# Shaping a nanobody against a bacterial glutaredoxin domain

The target was a bacterial glutaredoxin domain-containing protein, and the binder was a nanobody of 114 residues.

Target sequence: MNIKIFTAPHCVYCRMTKRFLDMHKVRYEEINVMESKKGYEEMVKKSHQSGVPVVEVGEHIFVGFHTTELAKALGINRSLVEKIKAKIKRKHKD

Starting nanobody: QVQLVESGGGLVQAEGSLRLSCLVSGDVPLGPILGWYRQAPGKQREFVARINYYDDTEYADSVRGRFTISKDNSKKTLYLQMGSLQPEDTAVYYCRLSSFGSYWGQGTQVTVSS

Computed backbone of the complex, before any changes:
């Protein structure tokens, strides 16, 4: 299954989303929309908006930081997701 | 918080010109789409023009060739240059910044007399 994350520099929620994917050992392609006009255009076309992060999982598009929905799409255990979500928030607290 | 403050509206004769400005301040999202919308009395708010991070522009058919959207990143300002104004362009003009959702200014009145 092809997984893409559209990101930009200095994006807190992008880092949190990547950390969530990394902790679950999910492989993904990262596209920096501030360095790729083609990537920016693709993200806007697929998500109908210009904010980051955007995660593409197969045919599904997830806008913003939505680890519960991502976990469901990726088949990840929900109780583990809640533990990791709390850990991510503690590490990224301002 | 993002704040949008429009200025430059006023009364102008038909066939005249105005330049609207929108000052963008606060914690601005990365790579936003900036735009102008307008609302005439008794009508729904309608799209006028927008510009993205890469300076691609889109215009409503009703204003194409007469209006020009631009931005100055150093001044954090979005512009709308309006030419060949007609009475039907009379409306409150709103600046919009869209990312995950939308941020709107309070609007500036443009009145075109015949």
């Amino acid at each position: 299954m092809n997984i893409k994350i559209f990101t930009a520099p200095h994006c807190v929620y992008c880092r949190m989303t990547k950390r969530f994917l990394d902790m679950h050992k999910v492989r993904y392609e990262e596209i920096n929309v501030m360095e790729s006009k083609k990537g920016y255009e693709e993200m806007v076309k697929k998500s109908h908006q210009s904010g980051v992060p955007v995660v593409e999982v197969g045919e599904h598009i997830f806008v913003g930081f939505h680890t519960t929905e991502l976990a469901k799409a990726l088949g990840i255990n929900r109780s583990l997701v809640e533990k990791i979500k709390a850990k991510i928030k503690r590490k990224h607290k301002d | 918080q993002v704040q949008l403050v429009e200025s430059g509206g006023g009364l102008v004769q038909a066939e005249g010109s105005l330049r609207l400005s929108c000052l963008v301040s606060g914690d601005v999202p990365l790579g936003p789409i900036l735009g102008w919308y307008r609302q005439a009395p008794g009508k729904q708010r309608e799209f006028v023009a927008r510009i993205n991070y890469y300076d691609d522009t889109e215009y409503a058919d009703s204003v194409r060739g007469r209006f020009t959207i631009s931005k100055d990143n150093s001044k954090k300002t979005l512009y709308l240059q309006m030419g060949s104004l007609q009475p039907e362009d009379t409306a409150v003009y709103y600046c919009r910044l869209s990312s995950f959702g939308s941020y709107w200014g309070q609007g500036t009145q443009v009145t075109v007399s015949s």

Numbering runs sequentially along each chain, not by an antibody scheme. The structures and binding effects described here were computed, so they are plausible estimates rather than measurements.

The site on the target consisted mostly of loops (A8 to C11, V33 to S36, Q49 to P53, and G64), together with helical K37, Y40 and E41 and strand residue V63. The starting nanobody met it with L30, G31 and I33 in CDR1, N52, Y53, Y54 and D56 in CDR2, and S98 and F100 in CDR3. Each mutant was made from, and compared with, the best design so far, called the current lead. Substitutions always refer to the binder.

## 1. L30F

L30F in CDR1 was predicted to leave binding about the same. Leucine had rested against target A8, and the larger ring also reached M34 and V52. However, binder G31 lost its backbone hydrogen bond to target Y40, perhaps offsetting the gain. The starting design remained the current lead.

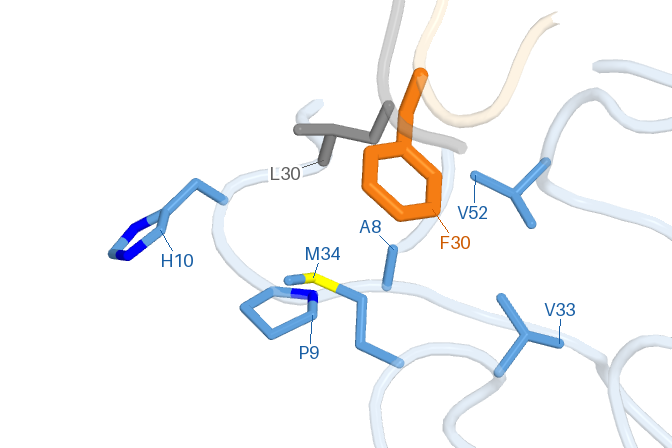
L30F near target A8, M34 and V52, with the old side chain gray, the new one orange and target residues blue. Here and below, any dashes link polar atoms that lie close in one sampled model; the text counts only contacts that most of the models share.

## 2. G31L and S99T

Together, G31L in CDR1 and S99T in CDR3 were predicted to improve binding greatly. Glycine had offered only backbone hydrogen bonds, to target Y40 and S50. Leucine kept the bond to S50 and nestled against V33, M34, Y40 and V52, while position 99 stayed at the fringe.

Covering this hydrophobic patch plausibly outweighed the lost hydrogen bonds, including those from binder I33 and S98 to target S50, although neither substitution was tested alone. This mutant became the current lead.

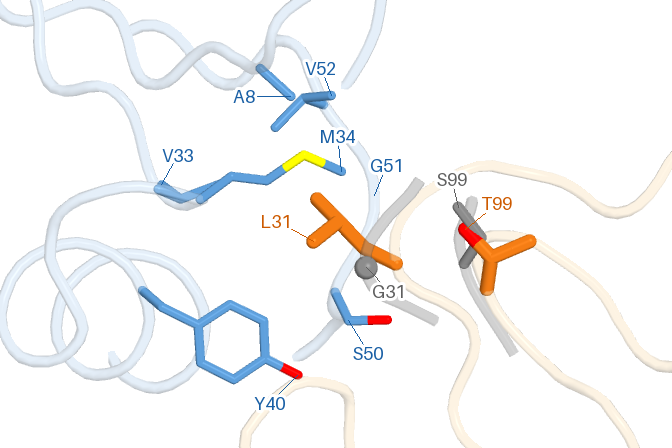
G31L and S99T with target V33, M34, Y40, S50 and V52.

## 3. L31M and D56L

L31M with D56L was predicted to impair binding severely. The pair replaced the branched leucine on the hydrophobic patch with a flexible chain and removed CDR2's salt bridge to target K37. The mutant could not be placed reliably on the target, and either change might have been responsible.

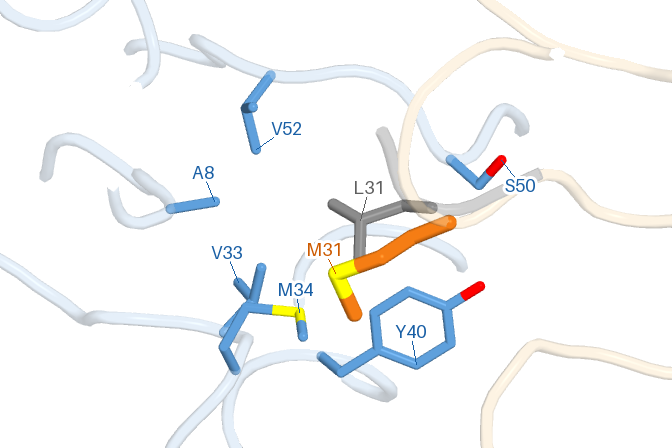
L31M beside target V33, M34, Y40 and V52.

## 4. L30W and I33S

The CDR1 pair L30W and I33S was predicted to impair binding. In the current lead, L30 lay against target C11 and M34, whereas tryptophan spread over A8, V33, M34, Y40 and V52. Binder L31 lost M34, V52 and its hydrogen bond to S50, suggesting competition for the same surface. Serine also gave up most of isoleucine's contact with target S50.

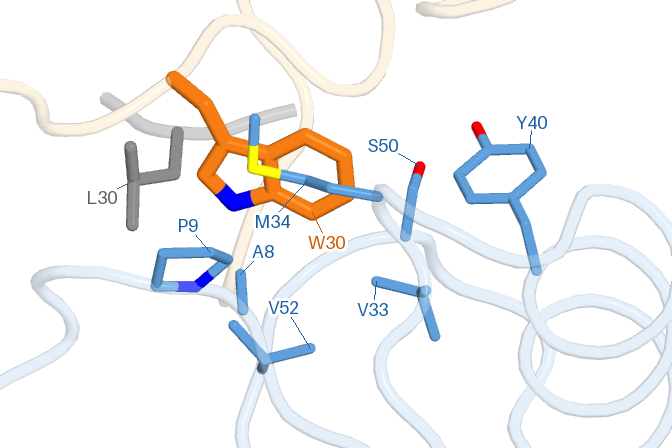
L30W among target A8, V33, M34, Y40 and V52.

## 5. Y53F

Predicted binding was essentially unchanged by Y53F in CDR2. Both rings lay against target M34 and Y40, so the tyrosine hydroxyl appeared dispensable. With no clear gain, the current lead kept Y53.

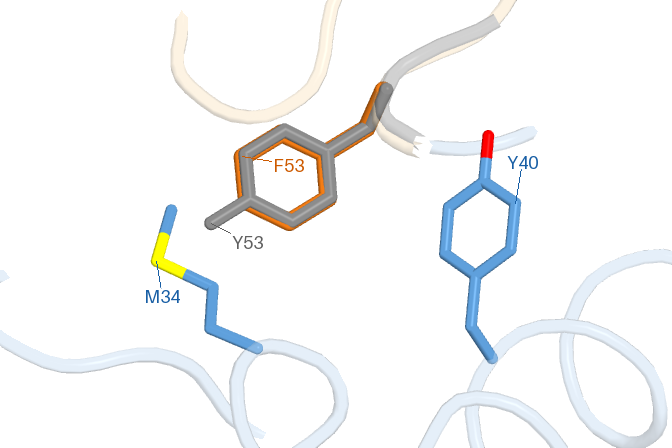
Y53F next to target M34 and Y40.

## 6. Y54W and T99K

Combining Y54W and T99K was predicted to impair binding. Y54, in CDR2, had hydrogen-bonded to the target backbone at V33, M34 and K37. Tryptophan touched more of that stretch but kept only the bond to V33, and binder L31 lost its bond to S50. Lysine only grazed target G51. The lost bonds offered a likely explanation, though a cost from the added charge could not be excluded.

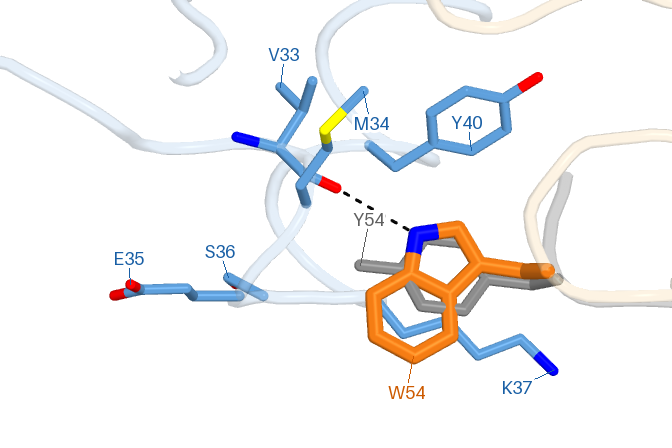
Y54W along target V33 to K37 and Y40.

## 7. Y53L

On its own, Y53L was predicted to impair binding. Leucine still touched target M34 and Y40, although binder L30 lost contact with M34. Since phenylalanine had been tolerated, a broad, flat ring probably suited this surface better than a branched aliphatic chain.

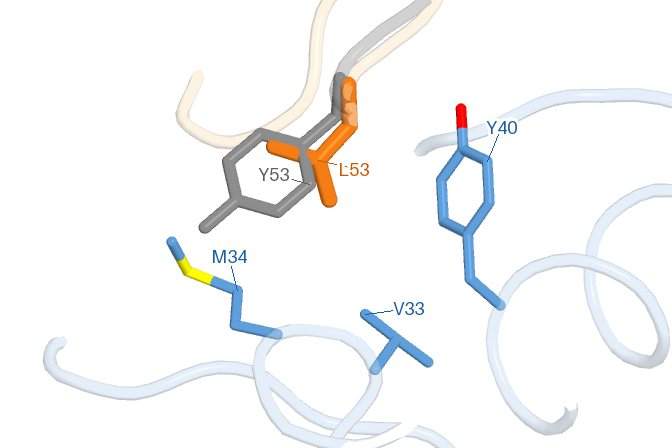
Y53L beside target V33, M34 and Y40.

## 8. Y53Q and D56N

A large predicted impairment of binding followed Y53Q with D56N, and no trustworthy complex emerged. Glutamine replaced the ring against target M34 and Y40 with a polar amide, and asparagine removed the charge that had paired with K37. Their separate costs were unknown.

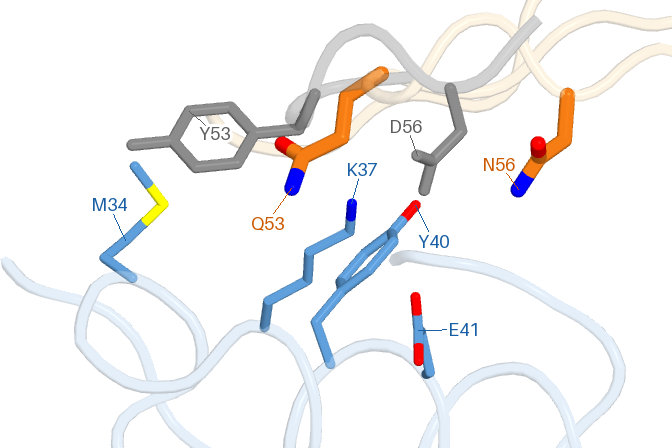
Y53Q and D56N with target M34, K37, Y40 and E41.

## 9. Y53D

Y53D alone was predicted to impair binding drastically. The mutant's position on the target was too uncertain to read contacts from. A short, charged side chain would presumably cover target M34 and Y40 poorly and be costly to strip of water.

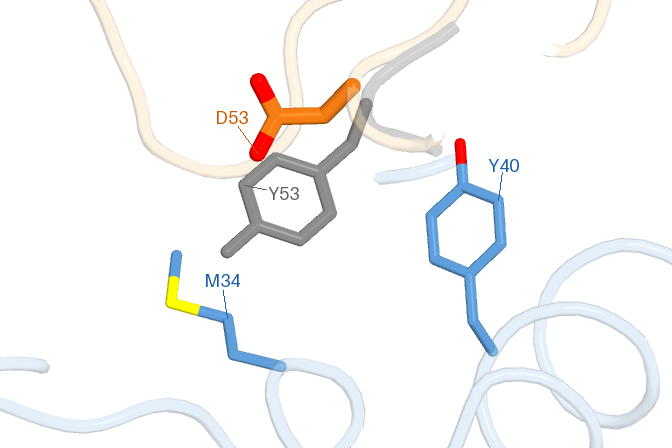
Y53D near target M34 and Y40, with the mutant laid onto the earlier design's pose.

## 10. N52F

N52F in CDR2 was predicted to impair binding. Asparagine had sat against target Y40, but phenylalanine scarcely reached it, and a new backbone hydrogen bond from binder Y53 to Y40 did not compensate. The bulky ring may have been unable to fit where the compact amide had.

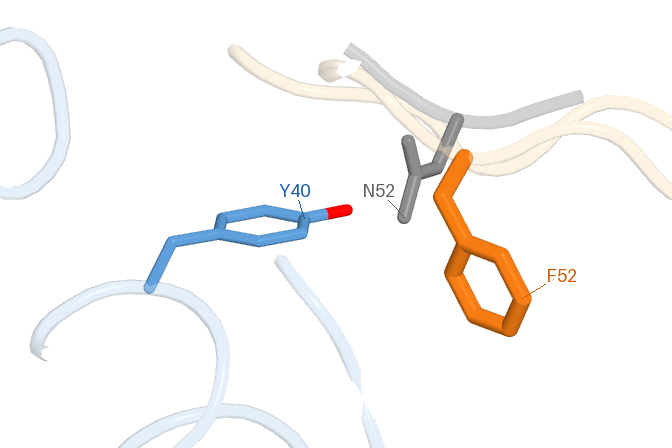
N52F and target Y40.

## 11. D56E

Even the conservative D56E was predicted to impair binding. Glutamate kept the salt bridge to target K37 and added side-chain contact with it, while remaining, like aspartate, near the negative E41. These contacts did not explain the decline.

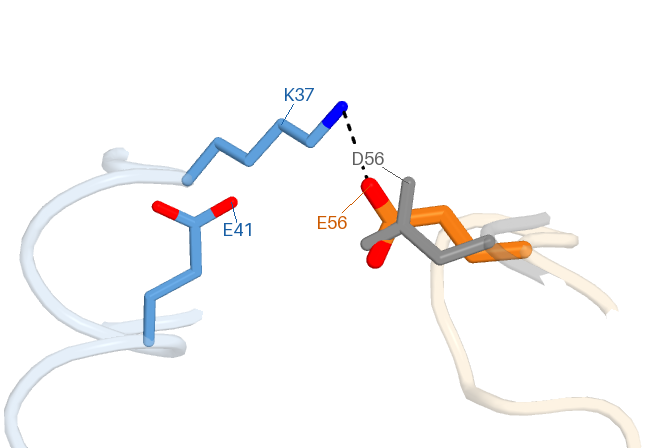
D56E with target K37 and E41.

## 12. L30M and I33F

When L30M was paired with I33F, binding was predicted to be greatly impaired, and no dependable binding geometry was found. L30 had touched target C11 and M34, and I33 had touched S50. Both replacements were hydrophobic, so shape was a possible cause, though it could not be traced to either.

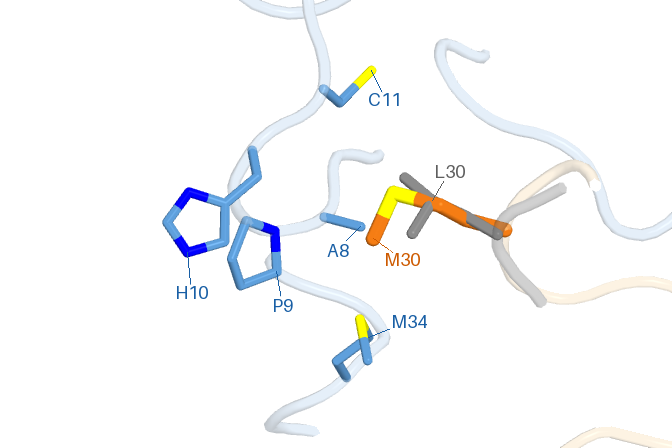
L30M near target A8 to C11 and M34.

## 13. L30V and L31P

L30V with L31P was predicted to impair binding severely, leaving the arrangement of the complex unresolved. Both substitutions shortened side chains that had reached target M34. Proline also restricts the backbone and lacks an amide hydrogen, which might have disturbed CDR1 where it bonded to target S50.

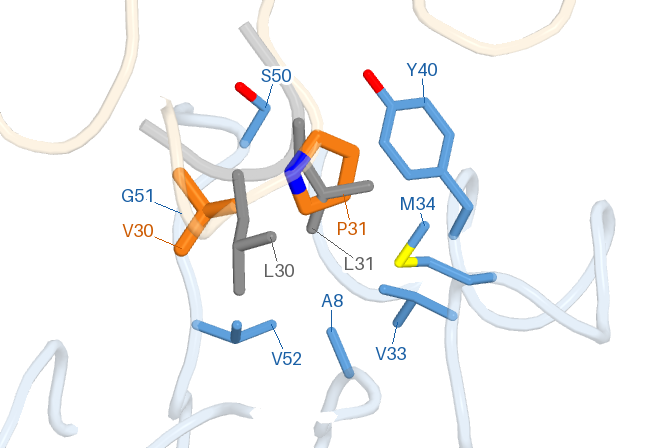
L30V and L31P with target A8, M34, Y40, S50 and V52.

## 14. L31I and I33K

Introducing L31I and I33K was predicted to impair binding. Isoleucine touched target M34, S50, G51 and V52, but lost leucine's contacts with V33 and Y40 and its hydrogen bond to S50. Lysine only brushed S50, where I33 had rested. Either earlier branching at 31 or charge at 33 could have loosened the fit.

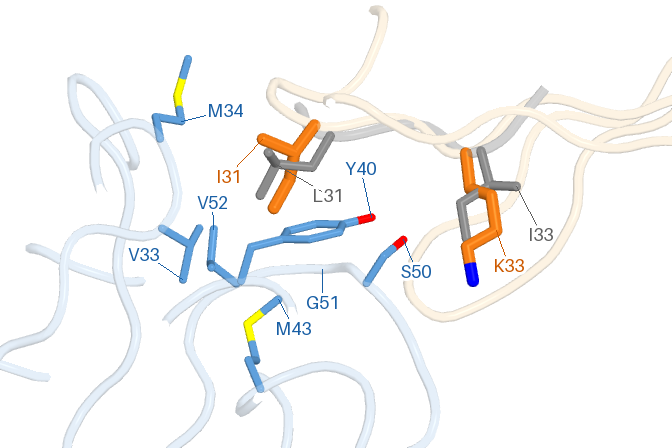
L31I and I33K among target V33, M34, Y40, S50 and V52.

## 15. F100M

F100M in CDR3 was predicted to improve binding. Phenylalanine had lain against target Q49, G51 and V63. Methionine kept G51 and V63, added V52 and G64, and formed a backbone hydrogen bond to Q49. Its flexible, nonpolar chain probably followed this surface more closely than a rigid ring. This mutant became the current lead.

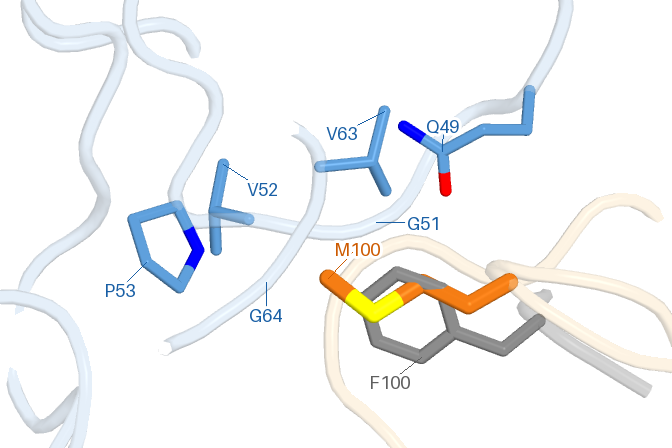
F100M with target Q49, G51, V52, V63 and G64.

## 16. L30F and Y53A

L30F combined with Y53A was predicted to impair binding greatly. F30 touched target H10 and C11, leaving M34, and alanine retained only a faint contact with Y40. Binder L31 lost V52, and Y54 lost its bonds to the backbone of M34 and K37. Removing the ring at 53 was the likelier cause, since L30F had been neutral, albeit in the starting design.

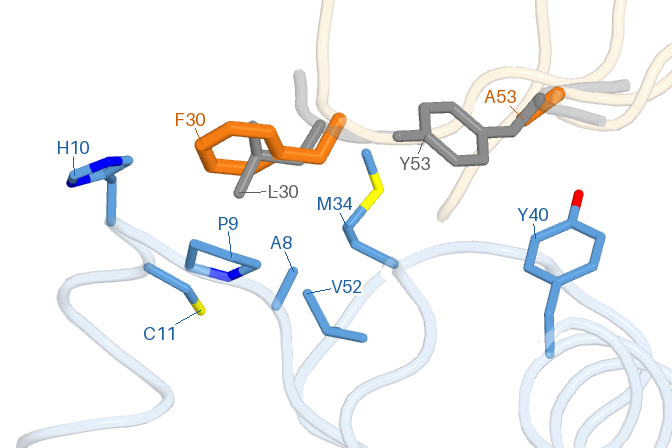
L30F and Y53A with target H10, C11, M34 and Y40.

## 17. L31V and Y53F

The pairing of L31V and Y53F was predicted to impair binding. F53 preserved the contacts with target M34 and Y40. Valine kept M34 and the hydrogen bond to S50 but lost V33, Y40 and V52, which made the shorter side chain the main suspect.

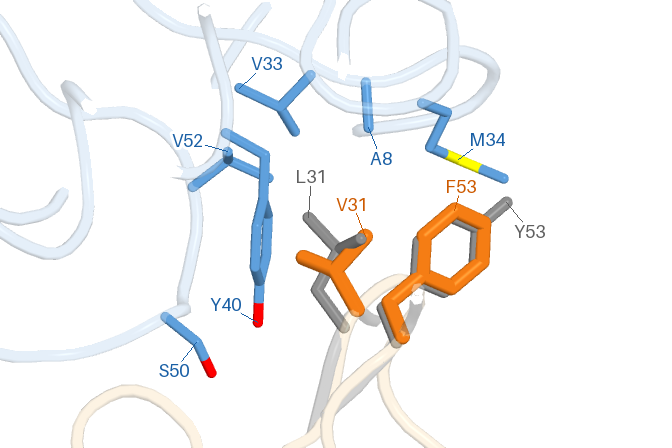
L31V and Y53F with target V33, M34, Y40 and V52.

## 18. L31V

By itself, L31V was also predicted to impair binding. Valine touched target V33 and M34 but fell short of Y40 and V52, and new hydrogen bonds from binder Y54 and S98 did not make up the difference. This supported the inference that leucine's reach mattered.

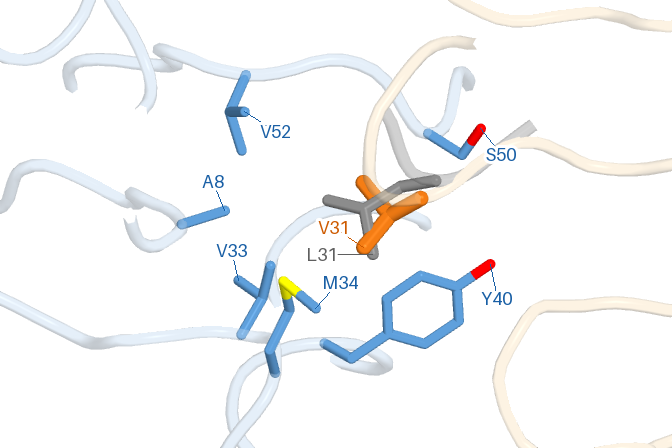
L31V beside target V33, M34, Y40 and V52.

## The best design and what the target favors

The best design was mutant 15, carrying G31L, S99T and F100M. It was predicted to bind far better than the starting nanobody, although its modelled interface was only moderately certain.

Final nanobody: QVQLVESGGGLVQAEGSLRLSCLVSGDVPLLPILGWYRQAPGKQREFVARINYYDDTEYADSVRGRFTISKDNSKKTLYLQMGSLQPEDTAVYYCRLSTMGSYWGQGTQVTVSS

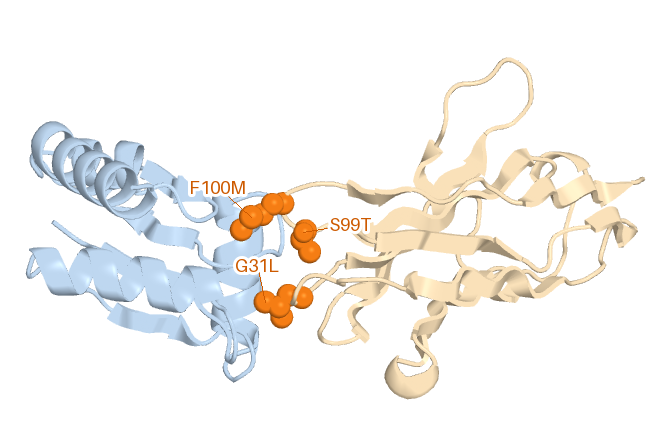
The final complex, with the target pale blue, the binder pale orange and side chains that differ from the start as orange spheres.

The predictions favored covering the target's hydrophobic patch of V33, M34, Y40 and V52 with leucine at binder position 31, backed by an aromatic ring, tyrosine or phenylalanine, at 53. At 100, they favored flexible methionine against target G51, V52, V63 and G64. Around this core, the best design kept compact N52 against target Y40, Y54 bonded to the target backbone, and the short acid D56 paired with K37. L30 and I33 supplied flanking contacts, though the evidence for these, and for Y54, came mostly from paired substitutions.

The changes to avoid were shortening L31, removing the ring at 53, putting a bulky ring at 52 and lengthening D56. Mutants that removed the charge at 56 also fared poorly, but always carried another substitution. Overall, the predictions favored side chains that matched the local shape while preserving their neighbors' contacts.